Minibinder swaps against a DNA-binding protein from Halobacteria

This site sets a small binder two problems at once. Its strands and loops expose aromatic rings, which call for broad nonpolar cover, but lysine, arginine and glutamate side chains lie among them, and each needs an opposite charge or at least no clash. A side chain that suits the rings can leave a charge unanswered a few residues away. The target is a DNA-binding protein from Halobacteria, and the sequence used may be only one domain of it. The binder is a 68-residue minibinder of three helices.

Nothing here was measured: structures came from a structure prediction model, and each effect from comparing its interface scores.

Target sequence: MVGLQTRYAQEEPPEDPRTKLSQEQLAEVNERAAQIVEELDGRSRAGAAYRLAKKVAEGVDMLNAALLVKEELHASPAVPVPIETLEEVPRSTVDIEGEIVQLWEPNNAKIQSVGLIEDDSGRTKFTIWERSGQPWVSEGERVRLRSVEKSWYEGRVSVAVTGWSEIELPERERWWTE

Starting binder sequence: RHHHRRYFNFSEYSRRELRRLFDMFMHLFSAIEGGEELERKFAEELGLSVDELDQMGDQFMDYMFENF

Predicted structure:
Amino acid sequence: MVGLQTRYAQEEPPEDPRTKLSQEQLAEVNERAAQIVEELDGRSRAGAAYRLAKKVAEGVDMLNAALLVKEELHASPAVPVPIETLEEVPRSTVDIEGEIVQLWEPNNAKIQSVGLIEDDSGRTKFTIWERSGQPWVSEGERVRLRSVEKSWYEGRVSVAVTGWSEIELPERERWWTE
Amino acid sequence: RHHHRRYFNFSEYSRRELRRLFDMFMHLFSAIEGGEELERKFAEELGLSVDELDQMGDQFMDYMFENF
Repeated sequence: MVGLQTRYAQEEPPEDPRTKLSQEQLAEVNERAAQIVEELDGRSRAGAAYRLAKKVAEGVDMLNAALLVKEELHASPAVPVPIETLEEVPRSTVDIEGEIVQLWEPNNAKIQSVGLIEDDSGRTKFTIWERSGQPWVSEGERVRLRSVEKSWYEGRVSVAVTGWSEIELPERERWWTE
Repeated sequence: RHHHRRYFNFSEYSRRELRRLFDMFMHLFSAIEGGEELERKFAEELGLSVDELDQMGDQFMDYMFENF
């Protein structure tokens, strides 16, 4: 019968800035990323590590890179904004919290999910990047989308859950409360 | 004209160009339906064939994940 065809990819994979780091540097990146997110509750370790690795790969020394990443995280808002205000908030990243009212299949393998999130003020579309490492979500769940990137098309705003972002699922976290 | 592979060096793009591409590809990738029409529209806007746009989008996502 037709054998399984193994086809190796072409010679030029996308450049990963972490490949420019030594094993010692990568270990330090992970350690410092963990320290950063411990100090700044609710931030993604993977996202902090990626930003840190990118800066170190660009030639910023490890200590200064860690300080810069921490300052970037500290400047991010900790309080969700009402969805109706998304187009008015001047920041490119925001936090929002609401209920997932719809999910559908994305048309690209690099997107994990596409859906609609709704709070008391309105609703907006969100996308979740497959490489962000976020948990899968379900319709009807309440979610907090931290540090999502705003995206604009034809006067409409949507949000993307990227490698810098994090999904919190407060109802799953509260199942132990009294 | 025949198929050939095209590579995009996004490190040489301006911040404004990268933002424009981000907005375009996020819209395209999140489309429920009509993605083929959106592909043709965006390819025309960028002066690319649809095959080149597909290649650009694939490479752009890898670049943005590492840099956003």

In the starting model, the binder's helix 1 supplied much of the contact. R19 formed a salt bridge with the target's E149, D23 hydrogen-bonded to S151 and to the backbone of W152, and F22 and M26 covered W129 and S151. H27 lay against Y153, as did F42 on helix 2. On helix 3, D62 paired with the target's K110 and R131, while M61, M64 and F65 lay against W129. F68, in the tail, rested on E149. Each round tried its swaps on the working design, the best predicted so far.

Round 1 made one swap on helix 3, E66->L. The verdict on E66->L was unchanged predicted binding, and the working design stayed as it was. E66 had only grazed the target's K54 and R131, and L66 made no lasting contact at all. Little was probably at stake at this position in this model. Elsewhere, D62 lost its salt bridge with K110 and F65 came away from W129, without a predicted cost overall.

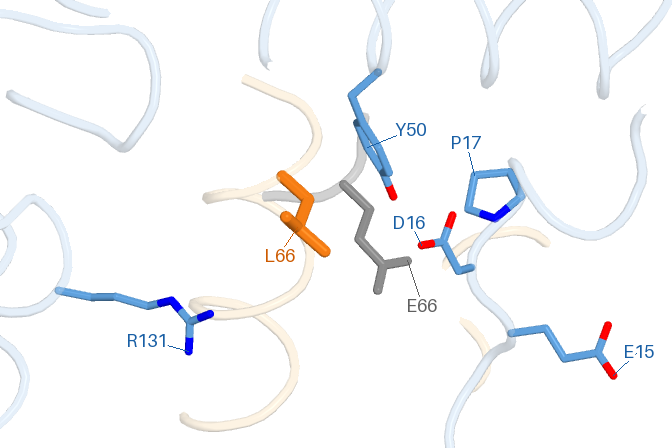
Close-up of E66->L, with the old side chain gray, the new one orange, and the target's E15, D16, P17, Y50 and R131 blue. Only one of the repeated predictions is pictured each time, with dashes for its possible hydrogen bonds; the text goes by what most predictions agree on, which may be fewer bonds.

Round 2 made two swaps, Y7->R in the loop before helix 1 and F22->E on helix 1. Together they seemed to do nothing to predicted binding, and neither was carried forward. Residue 7 touched nothing on the target before or after. F22 had covered the target's W129, E149 and S151, whereas E22 only skimmed W129, E149 and T162. Putting a negative charge near E149 would not be expected to help, and the contacts do not explain why the prediction held level. The pair also leaves the separate effects unknown.

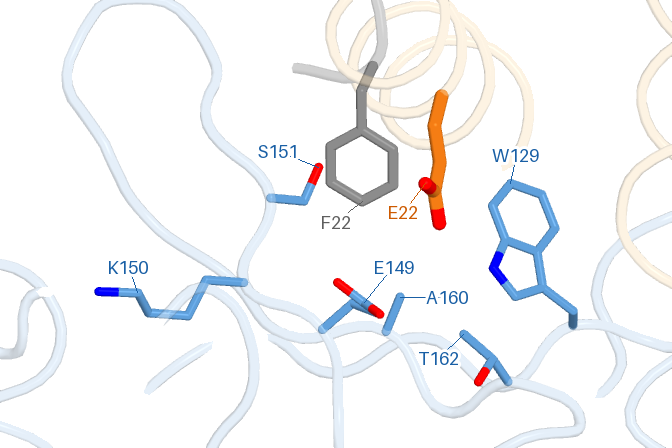
Close-up of F22->E, with the target's W129, E149, K150, S151, A160 and T162.

Round 3 made one swap in the same loop, Y7->F. Y7->F vs. the working design: equivalent, by prediction, so Y7 stayed. The swap removes a hydroxyl and keeps the ring. Neither side chain reached the target, which is probably why the change did not register.

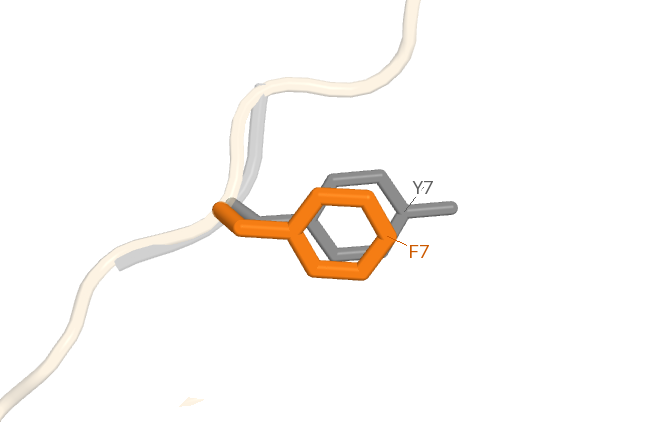
Close-up of Y7->F, with the old binder laid onto the new pose and no target residue close enough to be drawn.

Round 4 made two swaps on helix 1, D23->E and H27->F. Introducing them into the binder lowered its predicted affinity for the target by a large margin, and both were dropped. E23 kept a hydrogen bond to the backbone of the target's W152, but lost the one D23 had made to S151. F27 still lay against Y153, as H27 had. Elsewhere, K41 lost its hydrogen bond to Y153 and D62 its salt bridge with K110. The longer acid may fit less well here, but the two swaps came together, so neither can be blamed alone.

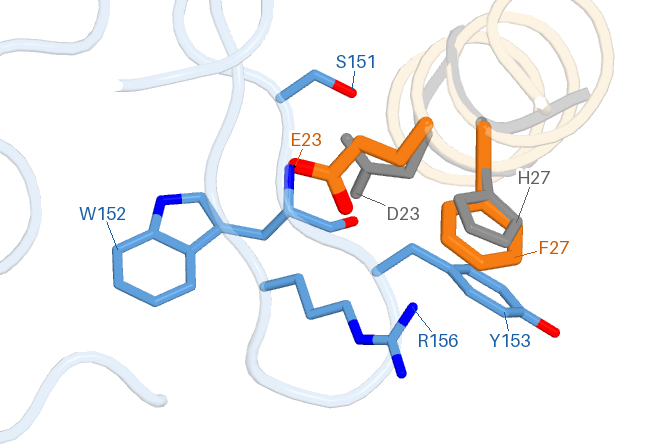
Close-up of D23->E and H27->F, with the old binder laid onto the new pose and the target's S151, W152, Y153 and R156.

Round 5 made one swap in the tail after helix 3, F68->W. The verdict on F68->W was improved predicted binding, and W68 joined the working design. F68 had rested against the target's E149. W68 kept that contact and added a hydrogen bond to E149, while its backbone bonded to W164. Tryptophan is a larger aromatic that can also hydrogen-bond, which phenylalanine's side chain cannot, and that likely accounts for the gain.

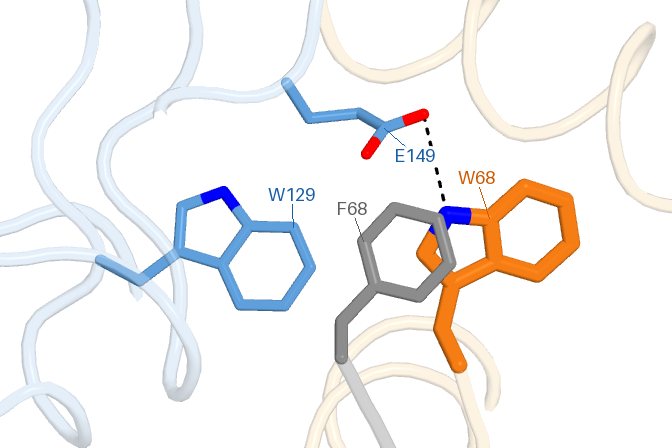
Close-up of F68->W, with the target's W129 and E149.

Round 6 made one swap on helix 3, D62->V. The D62->V change seemed to hurt predicted binding, so D62 stayed. D62 had held salt bridges with the target's K110 and R131. V62 still touched R131, but an uncharged side chain cannot answer either positive charge, which is the likely reason for the loss. At the end of helix 1, the backbone hydrogen bonds from L28 and F29 to N107 and from S30 to W104 also disappeared.

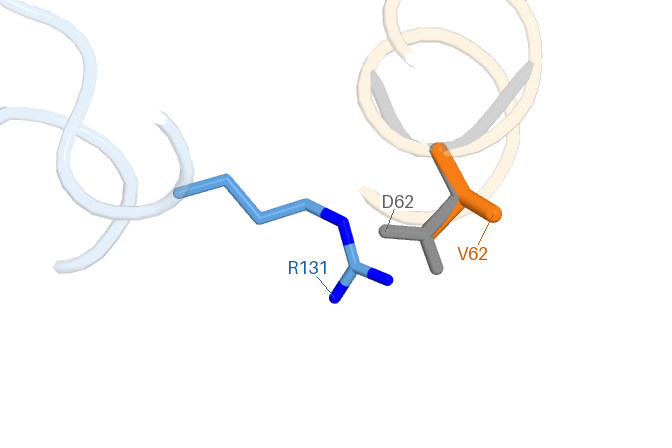
Close-up of D62->V, with the old binder laid onto the new pose and the target's R131.

Round 7 made one swap on helix 3, F65->L. F65->L vs. the working design: weaker, by prediction, and F65 was kept. F65 had covered the target's W129, R131 and G163. L65 held on to W129 and R131 and gained a backbone hydrogen bond to W164, but gave up G163. Leucine is smaller and has no ring, so it probably covers this patch less well. The same three backbone bonds at the end of helix 1 were lost here too.

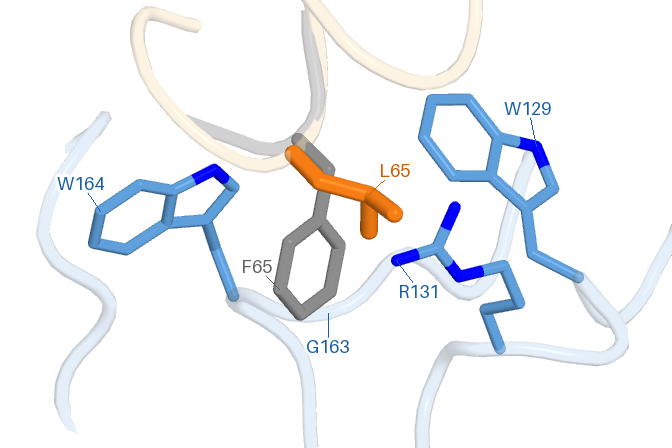
Close-up of F65->L, with the old binder laid onto the new pose and the target's W129, R131, G163 and W164.

Round 8 made one swap near the start of the chain, R6->W. Introducing R6->W into the binder kept its predicted affinity for the target about level, and R6 stayed. R6 had touched nothing, while W6 lay against the target's Y8. Its neighbors followed, Y7 meeting E12 and P13, and F8 meeting Y8. The contacts do not explain why this extra cover brought no predicted gain.

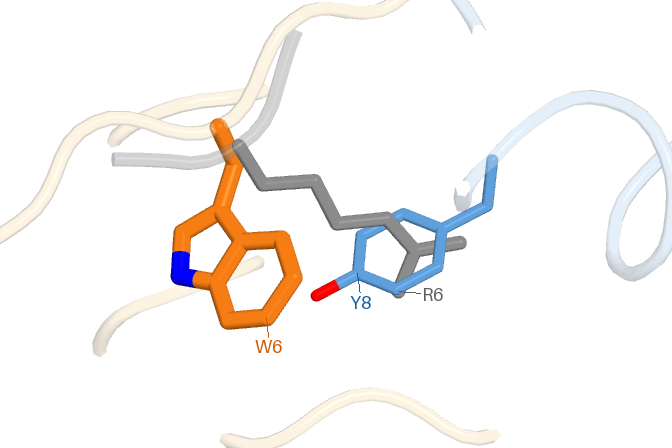
Close-up of R6->W, with the old binder laid onto the new pose and the target's Y8.

Round 9 made one swap on helix 1, H27->Y. The verdict on H27->Y was unchanged predicted binding, and H27 stayed in place. Both side chains lay against the target's Y153. One aromatic replaced another, which probably explains the level result.

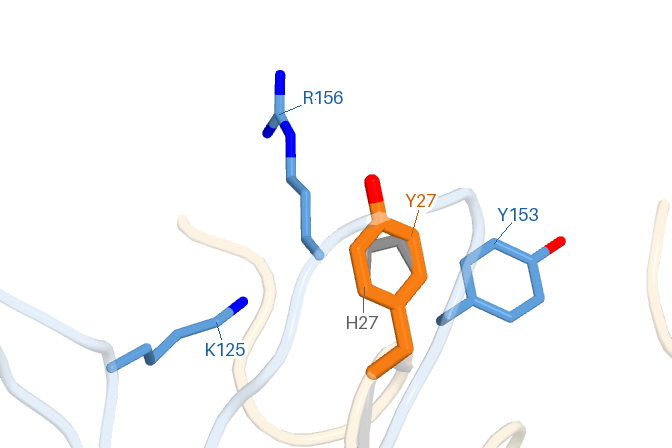
Close-up of H27->Y, with the old binder laid onto the new pose and the target's K125, Y153 and R156.

Round 10 made one swap on helix 1, D23->Y. The D23->Y change seemed to hurt predicted binding badly, and the working design kept D23. Y23 still lay against the target's S151 and W152, but both of D23's hydrogen bonds, to S151 and to the backbone of W152, were gone. Tyrosine is bulkier and lacks the negative charge, so it is probably a poor stand-in for a small acid. Nearby, R19 also lost its hydrogen bond to the backbone of K150.

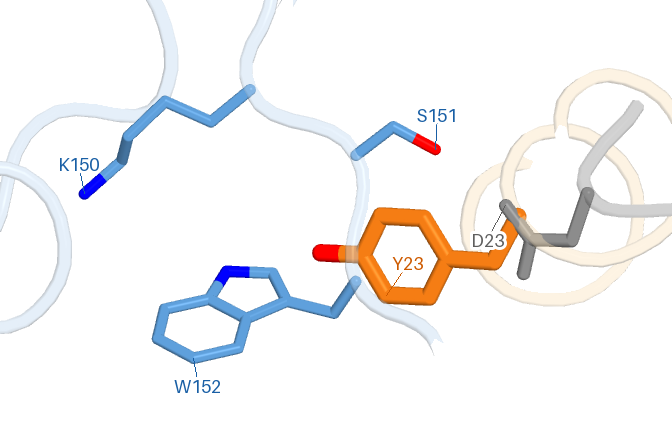
Close-up of D23->Y, with the target's K150, S151 and W152.

Round 11 made one swap on helix 1, F22->H. F22->H vs. the working design: far weaker, by prediction, and F22 stayed. F22 had covered the target's W129, E149 and S151, and H22 kept only E149. Histidine is more polar, so poorer cover of W129 may be part of the cause. It cannot be the whole story, because E22 in round 2 also gave up most of this contact, alongside Y7->R, and was predicted level.

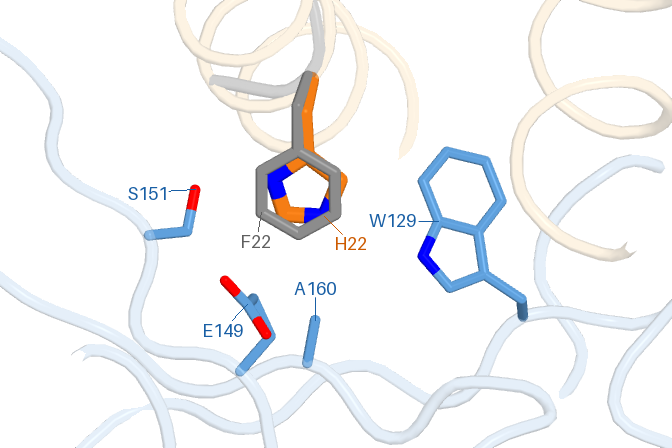
Close-up of F22->H, with the old binder laid onto the new pose and the target's W129, E149, S151 and A160.

Round 12 made one swap in the loop before helix 1, N9->T. Introducing N9->T into the binder kept its predicted affinity for the target about the same, so N9 remained. One small polar residue replaced another, and neither reached the target, so a level result is unsurprising.

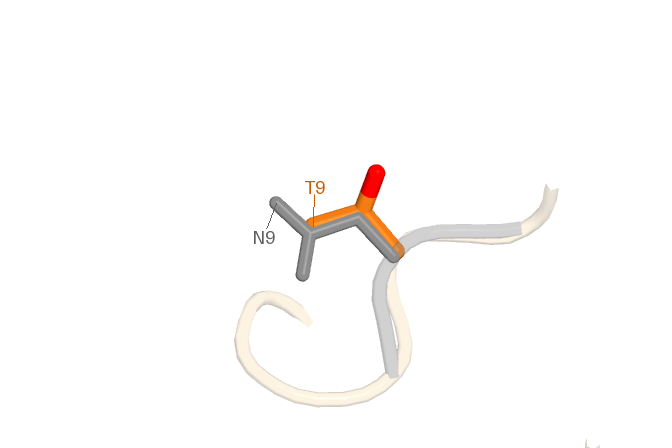
Close-up of N9->T, with the old binder laid onto the new pose and no target residue close enough to be drawn.

Round 13 made two swaps, R6->K near the start of the chain and F42->Y on helix 2. The verdict on the pair was unchanged predicted binding, and neither was adopted. K6 lay against the target's Y8, which R6 had not touched. Y42 only grazed Y153, where F42 had made fuller contact. A small gain and a small loss may have offset each other, but the pair cannot show that.

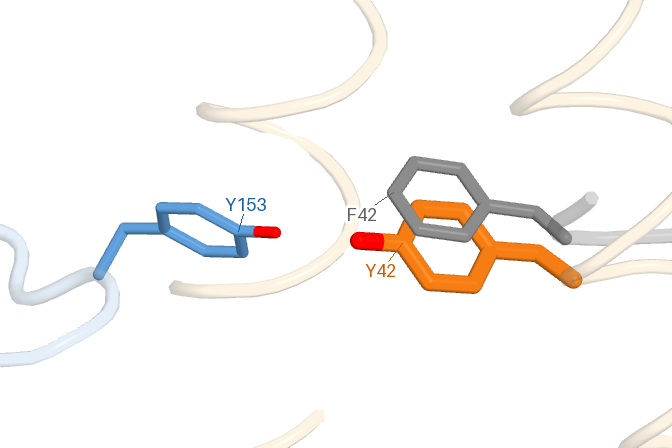
Close-up of F42->Y, with the target's Y153.

Round 14 made one swap on helix 3, E66->K. The E66->K change seemed to hurt predicted binding, and E66 was retained. In the working design, which now carried W68, E66 formed a salt bridge with the target's R131. K66 made no lasting contact. It also puts a positive charge on the side facing R131, and like charges repel, which probably explains the loss. The uncharged L66 of round 1 had been predicted level.

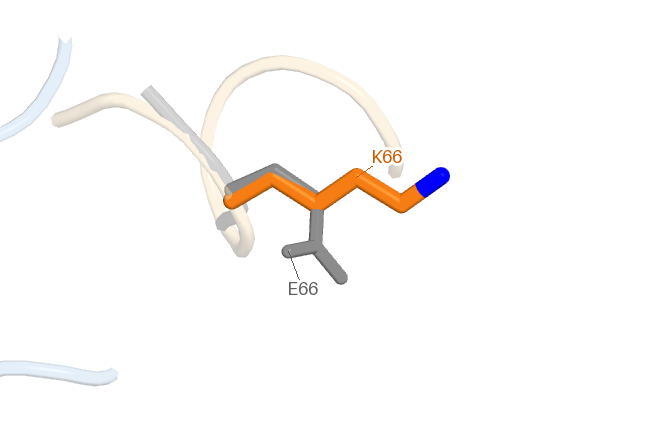
Close-up of E66->K, with the old binder laid onto the new pose and no target residue close enough to be drawn.

Round 15 made two swaps, M26->Q on helix 1 and N67->Y at the end of helix 3. M26->Q with N67->Y vs. the working design: stronger, by prediction, and both were carried forward. M26 had lain against the target's W129 and S151. Q26 hydrogen-bonded to T127, W129 and S158 and to the backbone of V159. N67 had touched nothing, and Y67 made only slight contact with Q23, L26, N30 and W164. Glutamine's ability to hydrogen-bond may matter here, but no round separated the two swaps.

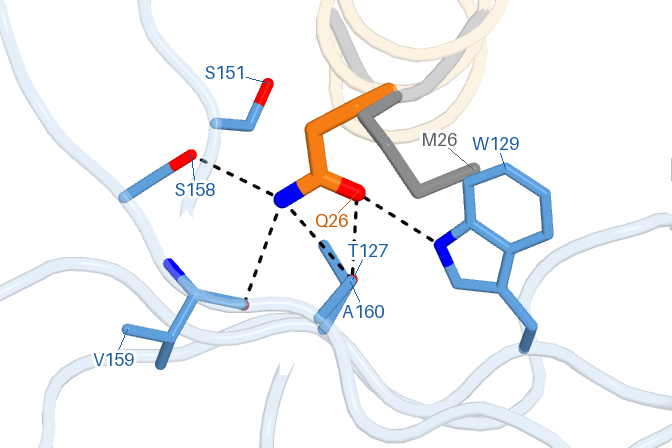
Close-up of M26->Q, with the old binder laid onto the new pose and the target's T127, W129, S151, S158, V159 and A160.

Round 16 made one swap on helix 3, D58->Q. Introducing D58->Q into the binder kept its predicted affinity for the target level, and D58 stayed. D58 had formed salt bridges with the target's K110 and R131, and its backbone had bonded to R131. Q58 kept only a contact with K110. Losing the charge would be expected to cost something, and the contacts do not show why it did not.

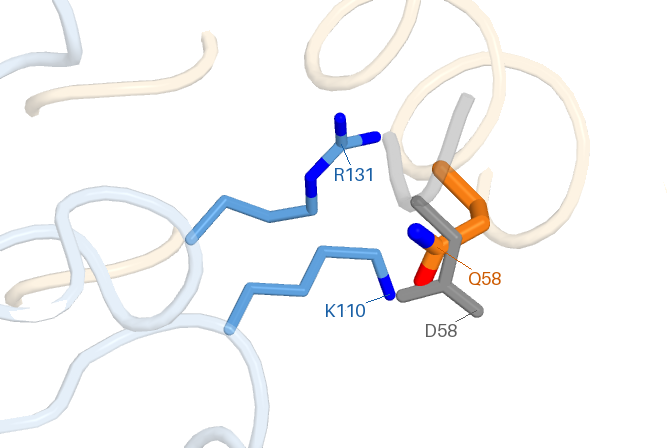
Close-up of D58->Q, with the target's K110 and R131.

Round 17 made one swap on helix 3, M61->E. The verdict on M61->E was improved predicted binding, and E61 entered the working design. M61 had lain against the target's K110, W129 and R131. E61 kept all three contacts and added a salt bridge with K110. A negative side chain between two positive ones is a likely reason for the gain. It came even though F22 lost its contacts with W129 and A160.

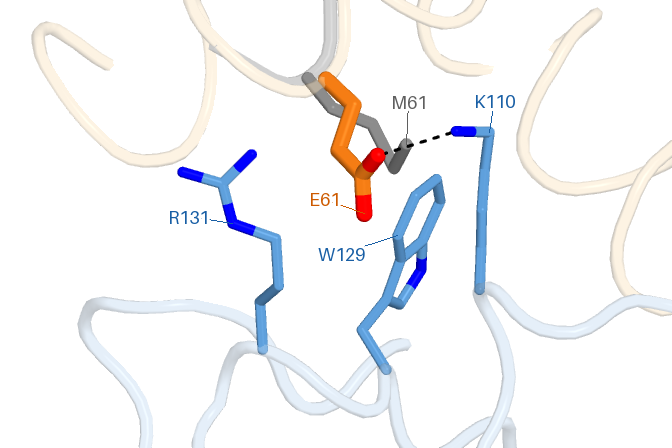
Close-up of M61->E, with the old binder laid onto the new pose and the target's K110, W129 and R131.

The best design overall was therefore the start plus F68->W, M26->Q, N67->Y and M61->E, and it was predicted to bind far better than the start.

Best binder sequence: RHHHRRYFNFSEYSRRELRRLFDMFQHLFSAIEGGEELERKFAEELGLSVDELDQMGDQFEDYMFEYW

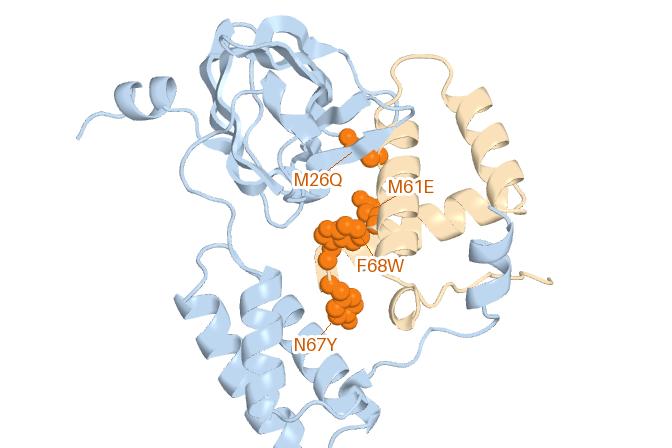
The whole final complex, with the target pale blue, the binder pale orange, and the side chains that differ from the start shown as orange spheres.

What this target wants, as far as the predictions go, is a binder that matches each patch separately. On helix 3, they favor acids facing the target's K110 and R131: D62 and E61 earn their places, and a lysine at 66 is to be avoided. Not every acid there counts equally, since D58->Q was predicted level, as was E66->L in the starting design.

Around W129 and its neighbors, the predictions favor a full aromatic at 65 over leucine, and tryptophan over phenylalanine at 68. Position 22 is less clear: histidine looked very poor, yet glutamate, tried with a second swap, did not.

On helix 1, position 23 appears to want aspartate, for its hydrogen bonds to S151 and the backbone of W152. Tyrosine was predicted far worse, and so was glutamate, though only alongside H27->F. Position 27 accepts histidine or tyrosine against Y153. Glutamine at 26 looks promising, with the doubt that it arrived together with Y67. Swaps at 6, 7 and 9, near the start of the chain, brought no predicted gain, so effort is better spent on helices 1 and 3 and the tail.